User: The target is hexulose-6-phosphate isomerase from an unclassified Symploca.

Target sequence: MSIWQMLEDEDHRTLQAIFEDPARSDIPWSKVKDLLESLGGLVKVHKDDTCVALGGEIAIFSRPRSRKRVRHHNLVNLRLLLRRSNCKDVD

Starting nanobody: QVQLVESGGGLVQAGDSLRLSCAASGLTFSRYIMGWFRQAPGREREFVASIGWRGRPNYGTDSVKGRFAISRDNAKNTMYLQMNSLKPEDTAVYYCAALLVIGGDGGEAYWGQGTQVTVSS

Folding the sequences together gives this model.
């Protein structure tokens, strides 16, 4: 039994792709947006920036509107967002 | 200490409705995908439904979709499962689950103790 069933298969594949080594250059932003929203994130486009709020963390991605794939520097920052959102709960 | 406590289970007749609750404590609720699994005797635990902080619901099978509705009240750190048109095959122990996505195939998961739902014909 897998807790990962709580994600749709496509979202789980996107999550795995984000963390692949070596880093991929072919991940569509549309898939990343779908994943973030499935995790409960809020994704807003403001001018040439994509702003994401997830689990109390905020990240801003410099993403010209014409770009369809996640560039390397945004992939690194996306990984950091996902890692930060998994801080231990100690309340 | 993380705790997930299910409530609202019971014995009902086919066609009835039940609303399950899962109260969460000891975690930052907004960071977790919340979900329901169920396990009938002699069977493997089965995914029922999940919901992210503000995301759309995700349902395990078409037979659950349309009869069950998952929701969350983030102000109360509580998740719900509304179960309508219950059938004997819905009889199971229902477990609350919380998943924090860490990265890749990593995750932090917590489980409740379960609440029994029994649907008689």
């Amino acid at each position: 039994m897998s807790i990962w069933q709580m994600l749709e298969d496509e979202d789980h594949r996107t999550l795995q792709a984000i963390f692949e080594d070596p880093a991929r250059s072919d991940i569509p932003w549309s898939k990343v947006k779908d994943l973030l929203e499935s995790l409960g994130g809020l994704v807003k486009v403001h001018k040439d920036d994509t702003c994401v709020a997830l689990g109390g963390e905020i990240a801003i991605f410099s993403r010209p509107r014409s770009r369809k794939r996640v560039r390397h520097h945004n992939l690194v920052n996306l990984r950091l967002l996902l890692r930060r959102s998994n801080c231990k709960d100690v309340d | 200490q993380v705790q997930l406590v299910e409530s609202g289970g019971g014995l009902v007749q086919a066609g009835d409705s039940l609303r399950l609750s899962c109260a969460a404590s000891g975690l930052t609720f907004s960071r977790y995908i919340m979900g329901w699994f169920r396990q009938a005797p002699g069977r493997e635990r089965e995914f029922v439904a999940s919901i992210g902080w503000r995301g759309r619901p995700n349902y395990g099978t078409d037979s659950v979709k349309g009869r069950f509705a998952i929701s969350r009240d983030n102000a109360k750190n509580t998740m719900y499962l509304q179960m309508n048109s219950l059938k004997p095959e819905d009889t199971a122990v229902y477990y609350c689950a919380a998943l924090l996505v860490i990265g890749g195939d990593g995750g932090e998961a917590y489980w409740g103790q379960g609440t029994q739902v029994t649907v008689s014909s």

Advisor: Every structure and binding outcome here is a computer prediction, not a measurement.

User: Numbering sequentially along each chain, what does G106I in the binder's CDR3 do?

Advisor: Predicted binding is much stronger. Gly106 only grazes the target's Trp4, whereas isoleucine packs against both Ile3 and Trp4 in the target's first helix. Covering these hydrophobic side chains probably accounts for the gain. The binder's Gly103 also picks up a backbone hydrogen bond with target Leu82, although binder Ile33, Phe37 and Leu99 lose some packing. This candidate becomes the reference.

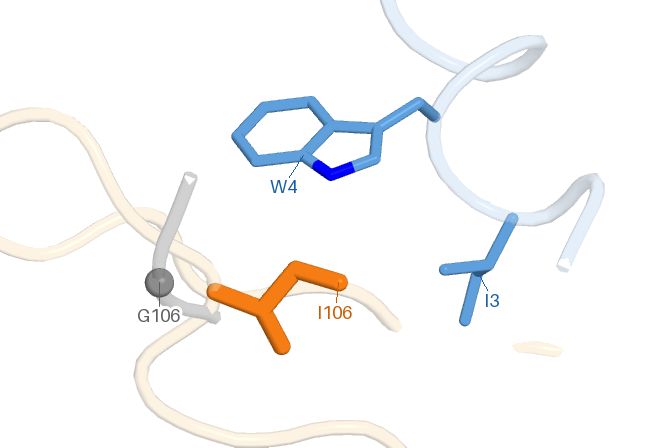
G106I beside target Ile3 and Trp4, with the old residue in gray, the new one in orange and target residues in blue. Throughout, dashed lines are the polar contacts of just the one model drawn; the text counts only contacts that most of the models share.

User: What about E108Y, also in CDR3?

Advisor: It comes out far behind in the prediction. Glu108 forms a salt bridge with target Lys88, and the uncharged tyrosine rests against target Val90 instead. The binder also loses the Ile106 packing and the Gly103 hydrogen bond, suggesting that the charge pair helps position the loop. Glu108 stays.

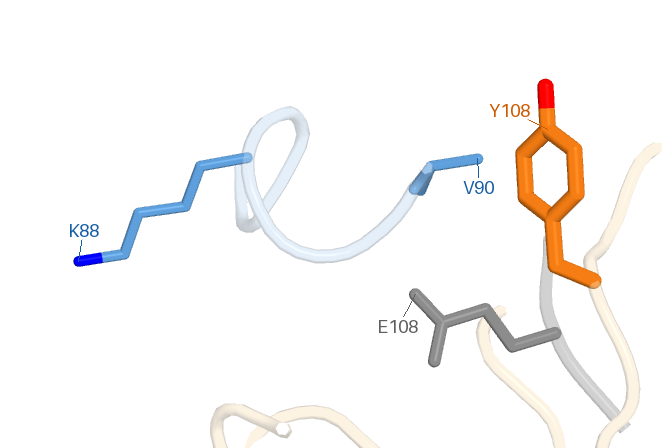
E108Y with target Lys88 and Val90.

User: How does G104R in the same loop fare?

Advisor: Predicted binding is about the same. Gly104 lightly brushes target Trp4, Leu15 and Phe19. Arginine lies against Leu15 and Phe19 and hydrogen-bonds to the Phe19 backbone. The cost of holding a flexible, charged side chain on a hydrophobic patch may cancel those gains, and the reference is unchanged.

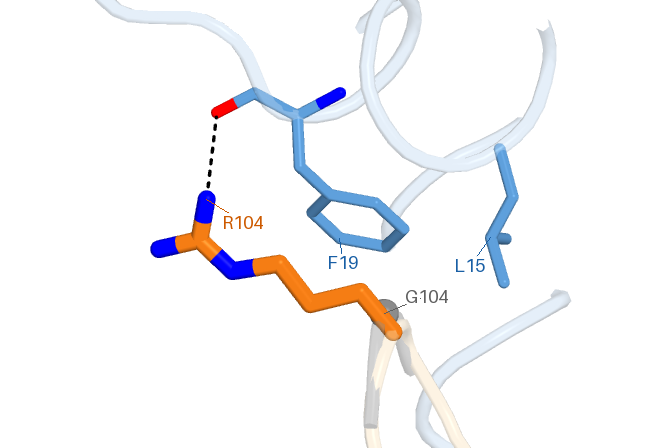
G104R with target Leu15 and Phe19.

User: And G35K in CDR1 together with G103M in CDR3?

Advisor: The predicted effect is strongly negative, and neither is kept. In the reference, Gly35 sits just within reach of target Met6, and Gly103 bonds to the backbone of target Leu82. The candidate has no reliably modelled binding arrangement. Long side chains may not fit where these glycines sit, but neither substitution can be blamed alone.

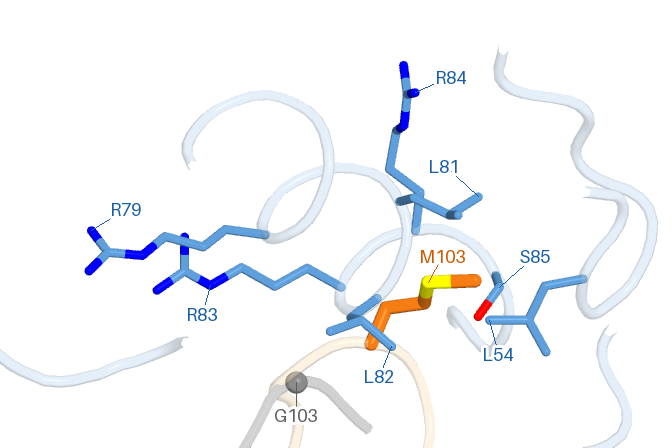
G103M overlaid on the reference pose, with target residues including Leu54, Leu82 and Arg83.

User: What does G103A do by itself?

Advisor: It is expected to hurt considerably. Alanine touches target Phe19, but the backbone hydrogen bond to target Leu82 disappears. Since only a methyl group is added, the loop probably relies on glycine's small size or backbone freedom here. Gly103 remains.

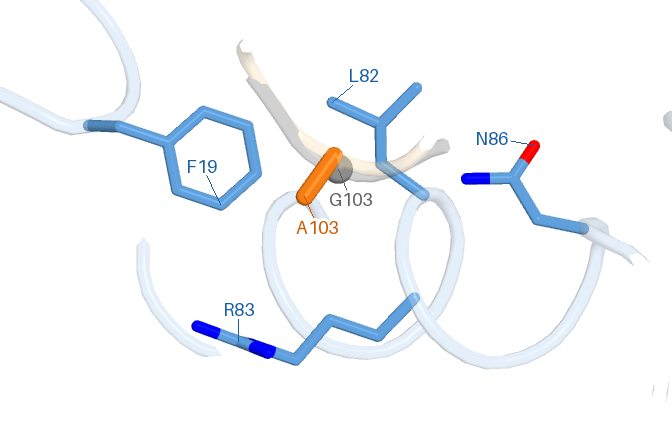
G103A with target Phe19, Leu82, Arg83 and Asn86.

User: How about G104V next door?

Advisor: It comes out roughly level in the prediction and is not adopted. Valine turns glycine's glancing contacts with target Leu15 and Phe19 into hydrophobic packing. The chemistry matches, yet as with arginine, simply touching this patch seems insufficient.

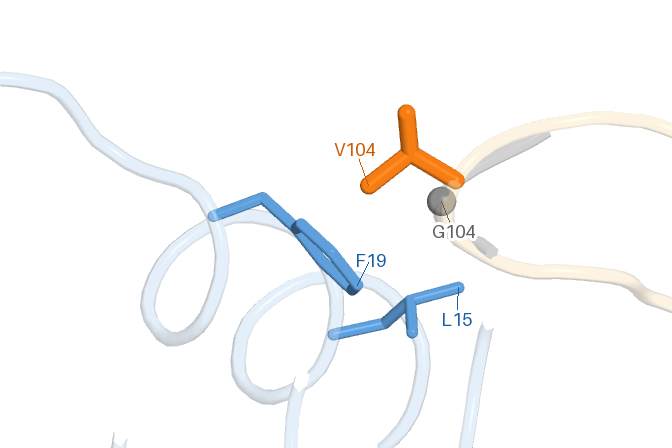
G104V with target Leu15 and Phe19.

User: What happens with R56N in CDR2?

Advisor: Predicted binding is much weaker, so Arg56 stays. Arginine makes only marginal contact with target Glu8, and the shorter, neutral asparagine has no consistent partner. Lost charge attraction could contribute, though so faint a contact hardly explains the size of the drop.

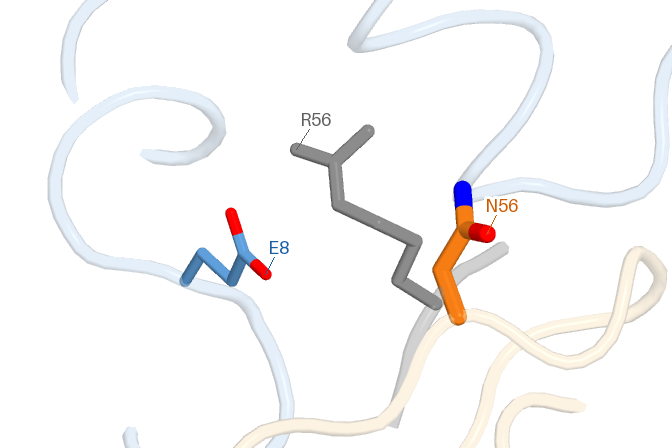
R56N with target Glu8.

User: And Y32K in CDR1?

Advisor: This candidate falls far behind in the prediction and is set aside. Tyr32 skims target Lys88 in the reference, while lysine forms a salt bridge with target Asp89. Meanwhile, binder Val101, Gly103 and Ile106 lose their respective contacts with target Leu39, Leu82 and Ile3. The new charge pair apparently fails to compensate for a disturbed CDR3.

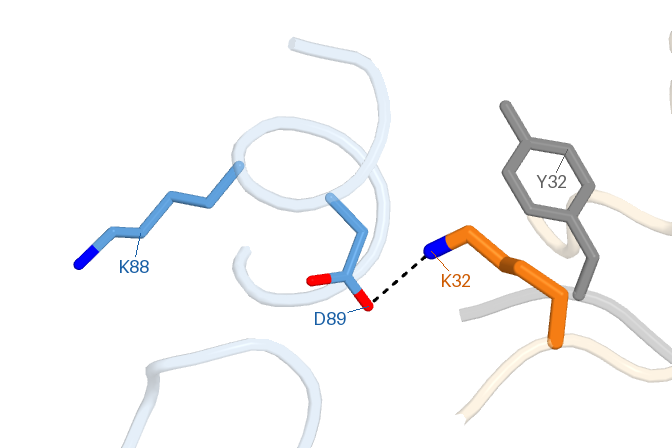
Y32K with target Lys88 and Asp89.

User: Back in CDR3, what does D105R do?

Advisor: The predicted effect is sharply negative. Aspartate and arginine both merely graze target Trp4, so direct contacts do not explain it. The substitution adds bulk and reverses the charge, either of which might unsettle the loop. The reference stands.

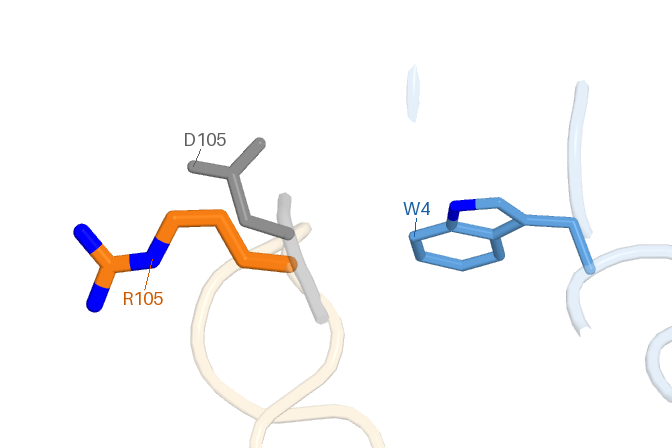
D105R with target Trp4.

User: What if A98P and D105E are combined in CDR3?

Advisor: Together they are expected to hurt greatly, and both are dropped. Ala98 lightly touches target Ile3 and Met6, as Asp105 does target Trp4, but the candidate cannot be placed on the target with confidence. Proline might distort the base of the loop, although this pair does not separate the two effects.

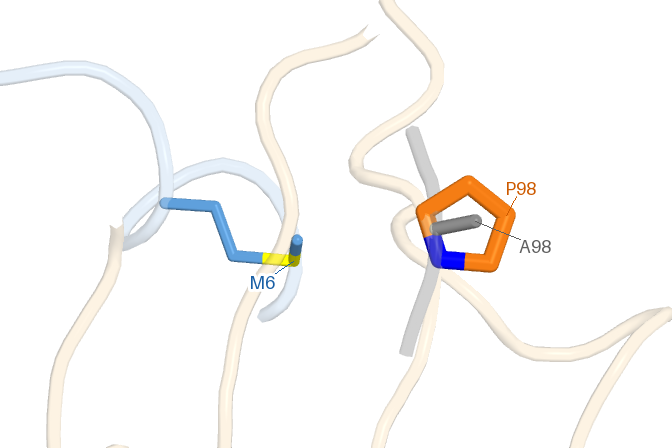
A98P overlaid on the reference pose, with target Met6.

User: How does D105F compare?

Advisor: Predicted binding is far weaker, leaving the reference as it is. Despite its aromatic ring, phenylalanine engages target Trp4 as faintly as aspartate does, so the contacts offer no explanation. Like arginine, it adds considerable bulk, which this position may tolerate poorly.

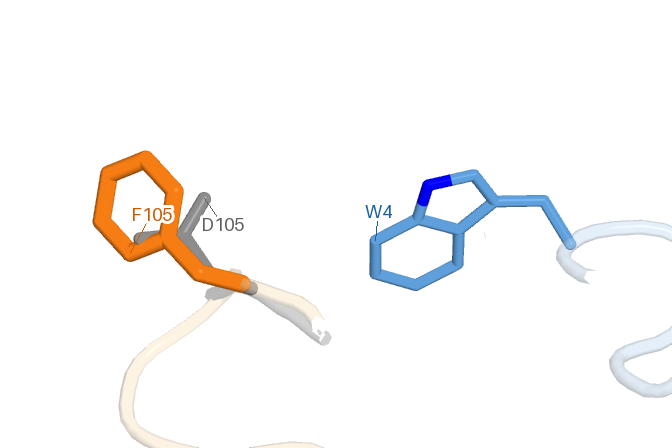
D105F with target Trp4.

User: What does E108K do, further along CDR3?

Advisor: It comes out far behind in the prediction. The salt bridge from Glu108 to target Lys88 is gone, and the new lysine finds no lasting partner. The binder shifts on the target: its Ile106 leaves target Ile3 and Trp4, while its Phe37, Leu99 and Ile102 gain some packing. Since tyrosine also fares badly here, losing the negative charge is the likely common cause, perhaps compounded by repulsion between the two lysines. Glu108 is retained.

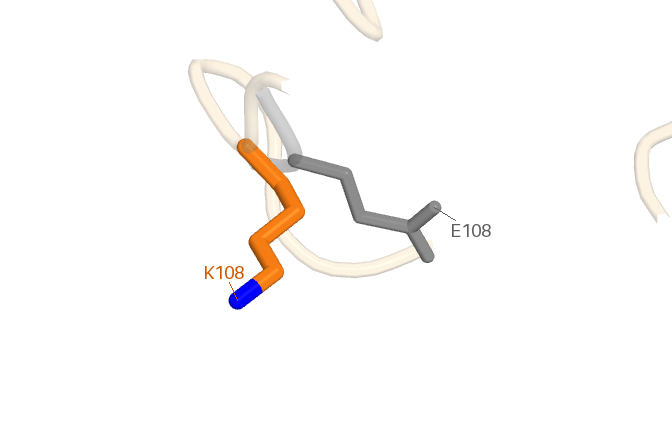
E108K with the old binder overlaid on the new pose and no target residue near enough to draw.

User: What about G104P in that loop?

Advisor: It comes out ahead in the prediction. Where glycine makes only light contact, proline settles against Gln16 and Phe19 on a target helix. Because arginine and valine also reach Phe19 without benefit, proline's restriction of the backbone, or its contact with Gln16, may be the difference.

Binder Ile33, Phe37 and Leu99 regain packing with target Leu39, Ile3 and Trp4, respectively. The Gly103 hydrogen bond and Ile106 packing are lost, so those binder contacts appear dispensable in this arrangement. The reference now carries G106I and G104P.

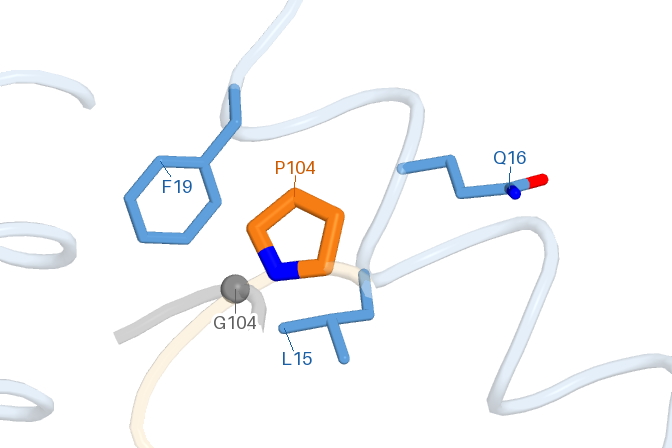
G104P with target Leu15, Gln16 and Phe19.

User: How does D105E fare on its own?

Advisor: The predicted effect is essentially neutral, and it is not adopted. In this reference, Asp105 hydrogen-bonds to target His12. Glutamate keeps the charge but lies against target Trp4 instead, apparently an even trade. This points to A98P as the likelier problem in the earlier pair, though the reference has changed since then.

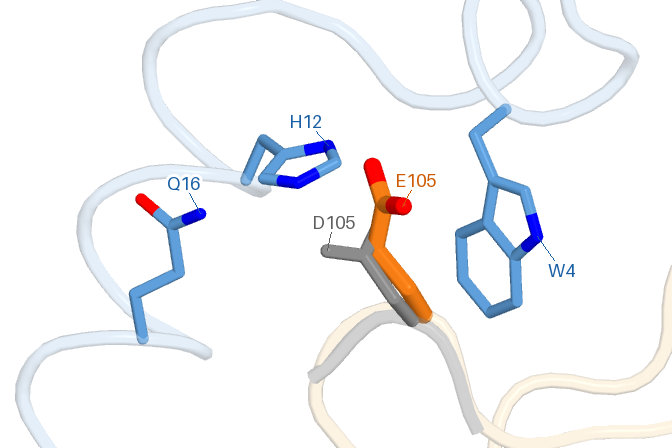
D105E with target Trp4, His12 and Gln16.

User: And I102L together with D105G, both in CDR3?

Advisor: Predicted binding is stronger, and both substitutions join the reference. Ile102 packs against target Leu82 and Asn86, whereas leucine keeps only Asn86. Gly105 gives up the hydrogen bond to target His12 and just brushes Trp4. Elsewhere, binder Arg31 gains packing with target Leu39, while binder Phe37 and Leu99 lose contact with target Met1 and Met6, respectively.

These contacts do not readily explain the gain. Glycine may ease the turn beside Pro104, or leucine may fit the loop better, but neither substitution is tried alone.

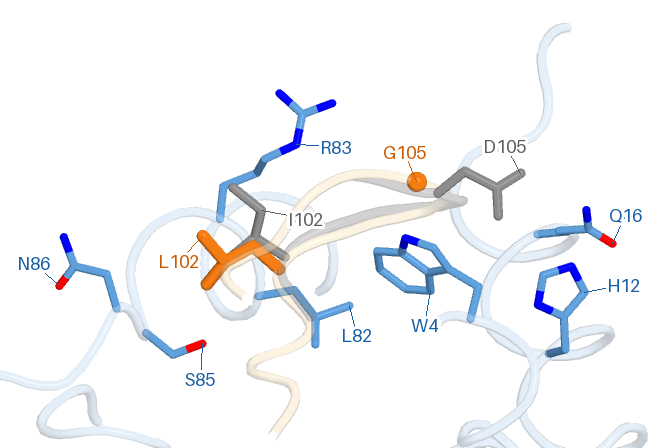
I102L and D105G with target residues including Trp4, His12, Leu82 and Asn86.

User: What happens with S30G in CDR1 plus S50D in CDR2?

Advisor: The pair is expected to hurt severely and is not kept. Ser30 only skims target Leu39 and Gly40, while Ser50 rests against target Met6 and hydrogen-bonds to its backbone. The candidate yields no dependable model of the complex. Placing a charge against hydrophobic Met6 is a plausible cause, but added flexibility from Gly30 cannot be excluded.

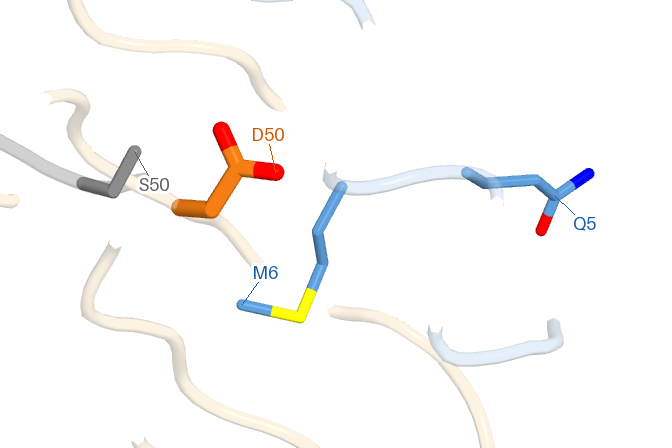
S50D with target Gln5 and Met6.

User: Which design is best overall?

Advisor: The one carrying I102L, G104P, D105G and G106I, all in CDR3. Its predicted binding is much stronger than that of the starting nanobody, and its interface is modelled with confidence.

Final sequence: QVQLVESGGGLVQAGDSLRLSCAASGLTFSRYIMGWFRQAPGREREFVASIGWRGRPNYGTDSVKGRFAISRDNAKNTMYLQMNSLKPEDTAVYYCAALLVLGPGIGEAYWGQGTQVTVSS

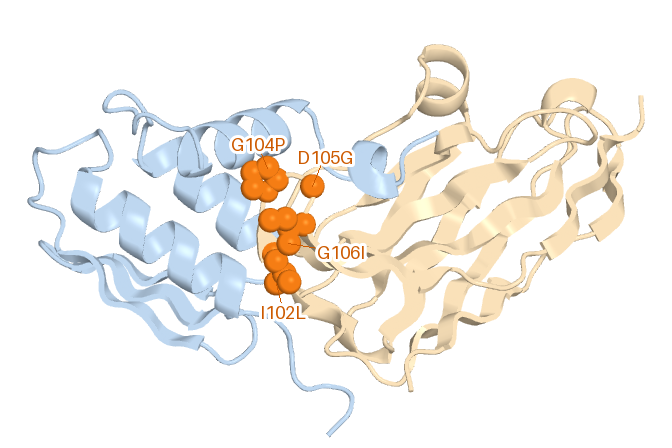
The whole final complex, with the target in pale blue, the binder in pale orange and the side chains that differ from the start as orange spheres.

User: What does this target want from a binder?

Advisor: The predictions favor hydrophobic cover for the target's first helix, especially Ile3, Trp4 and Met6. The binder supplies it through Ile33, Phe37, Phe47, Leu99, Val101 and Trp111, with Ser50 bonding to the backbone of target Met6. Binder Leu100 and Leu102 meet target Asn86, and a compact, rigid Pro104 sits against target Leu15, Gln16 and Phe19. Polar contacts complete the interface: binder Arg31 hydrogen-bonds to target Ser85, and binder Arg56 forms a salt bridge with target Glu8.

Within CDR3, the predictions favor glycine at 103, a small or acidic residue at 105, isoleucine over glycine at 106 and a negative charge at 108. They disfavor even a small side chain at 103, bulky residues at 105, lysine in place of Tyr32 and asparagine in place of Arg56. Charges at binder positions 35 and 50 and proline at 98, all near target Met6, also look risky, although each appears only in a paired substitution. Extra contacts alone often bring no predicted gain, so the shape of the loop seems to matter as much as what it touches.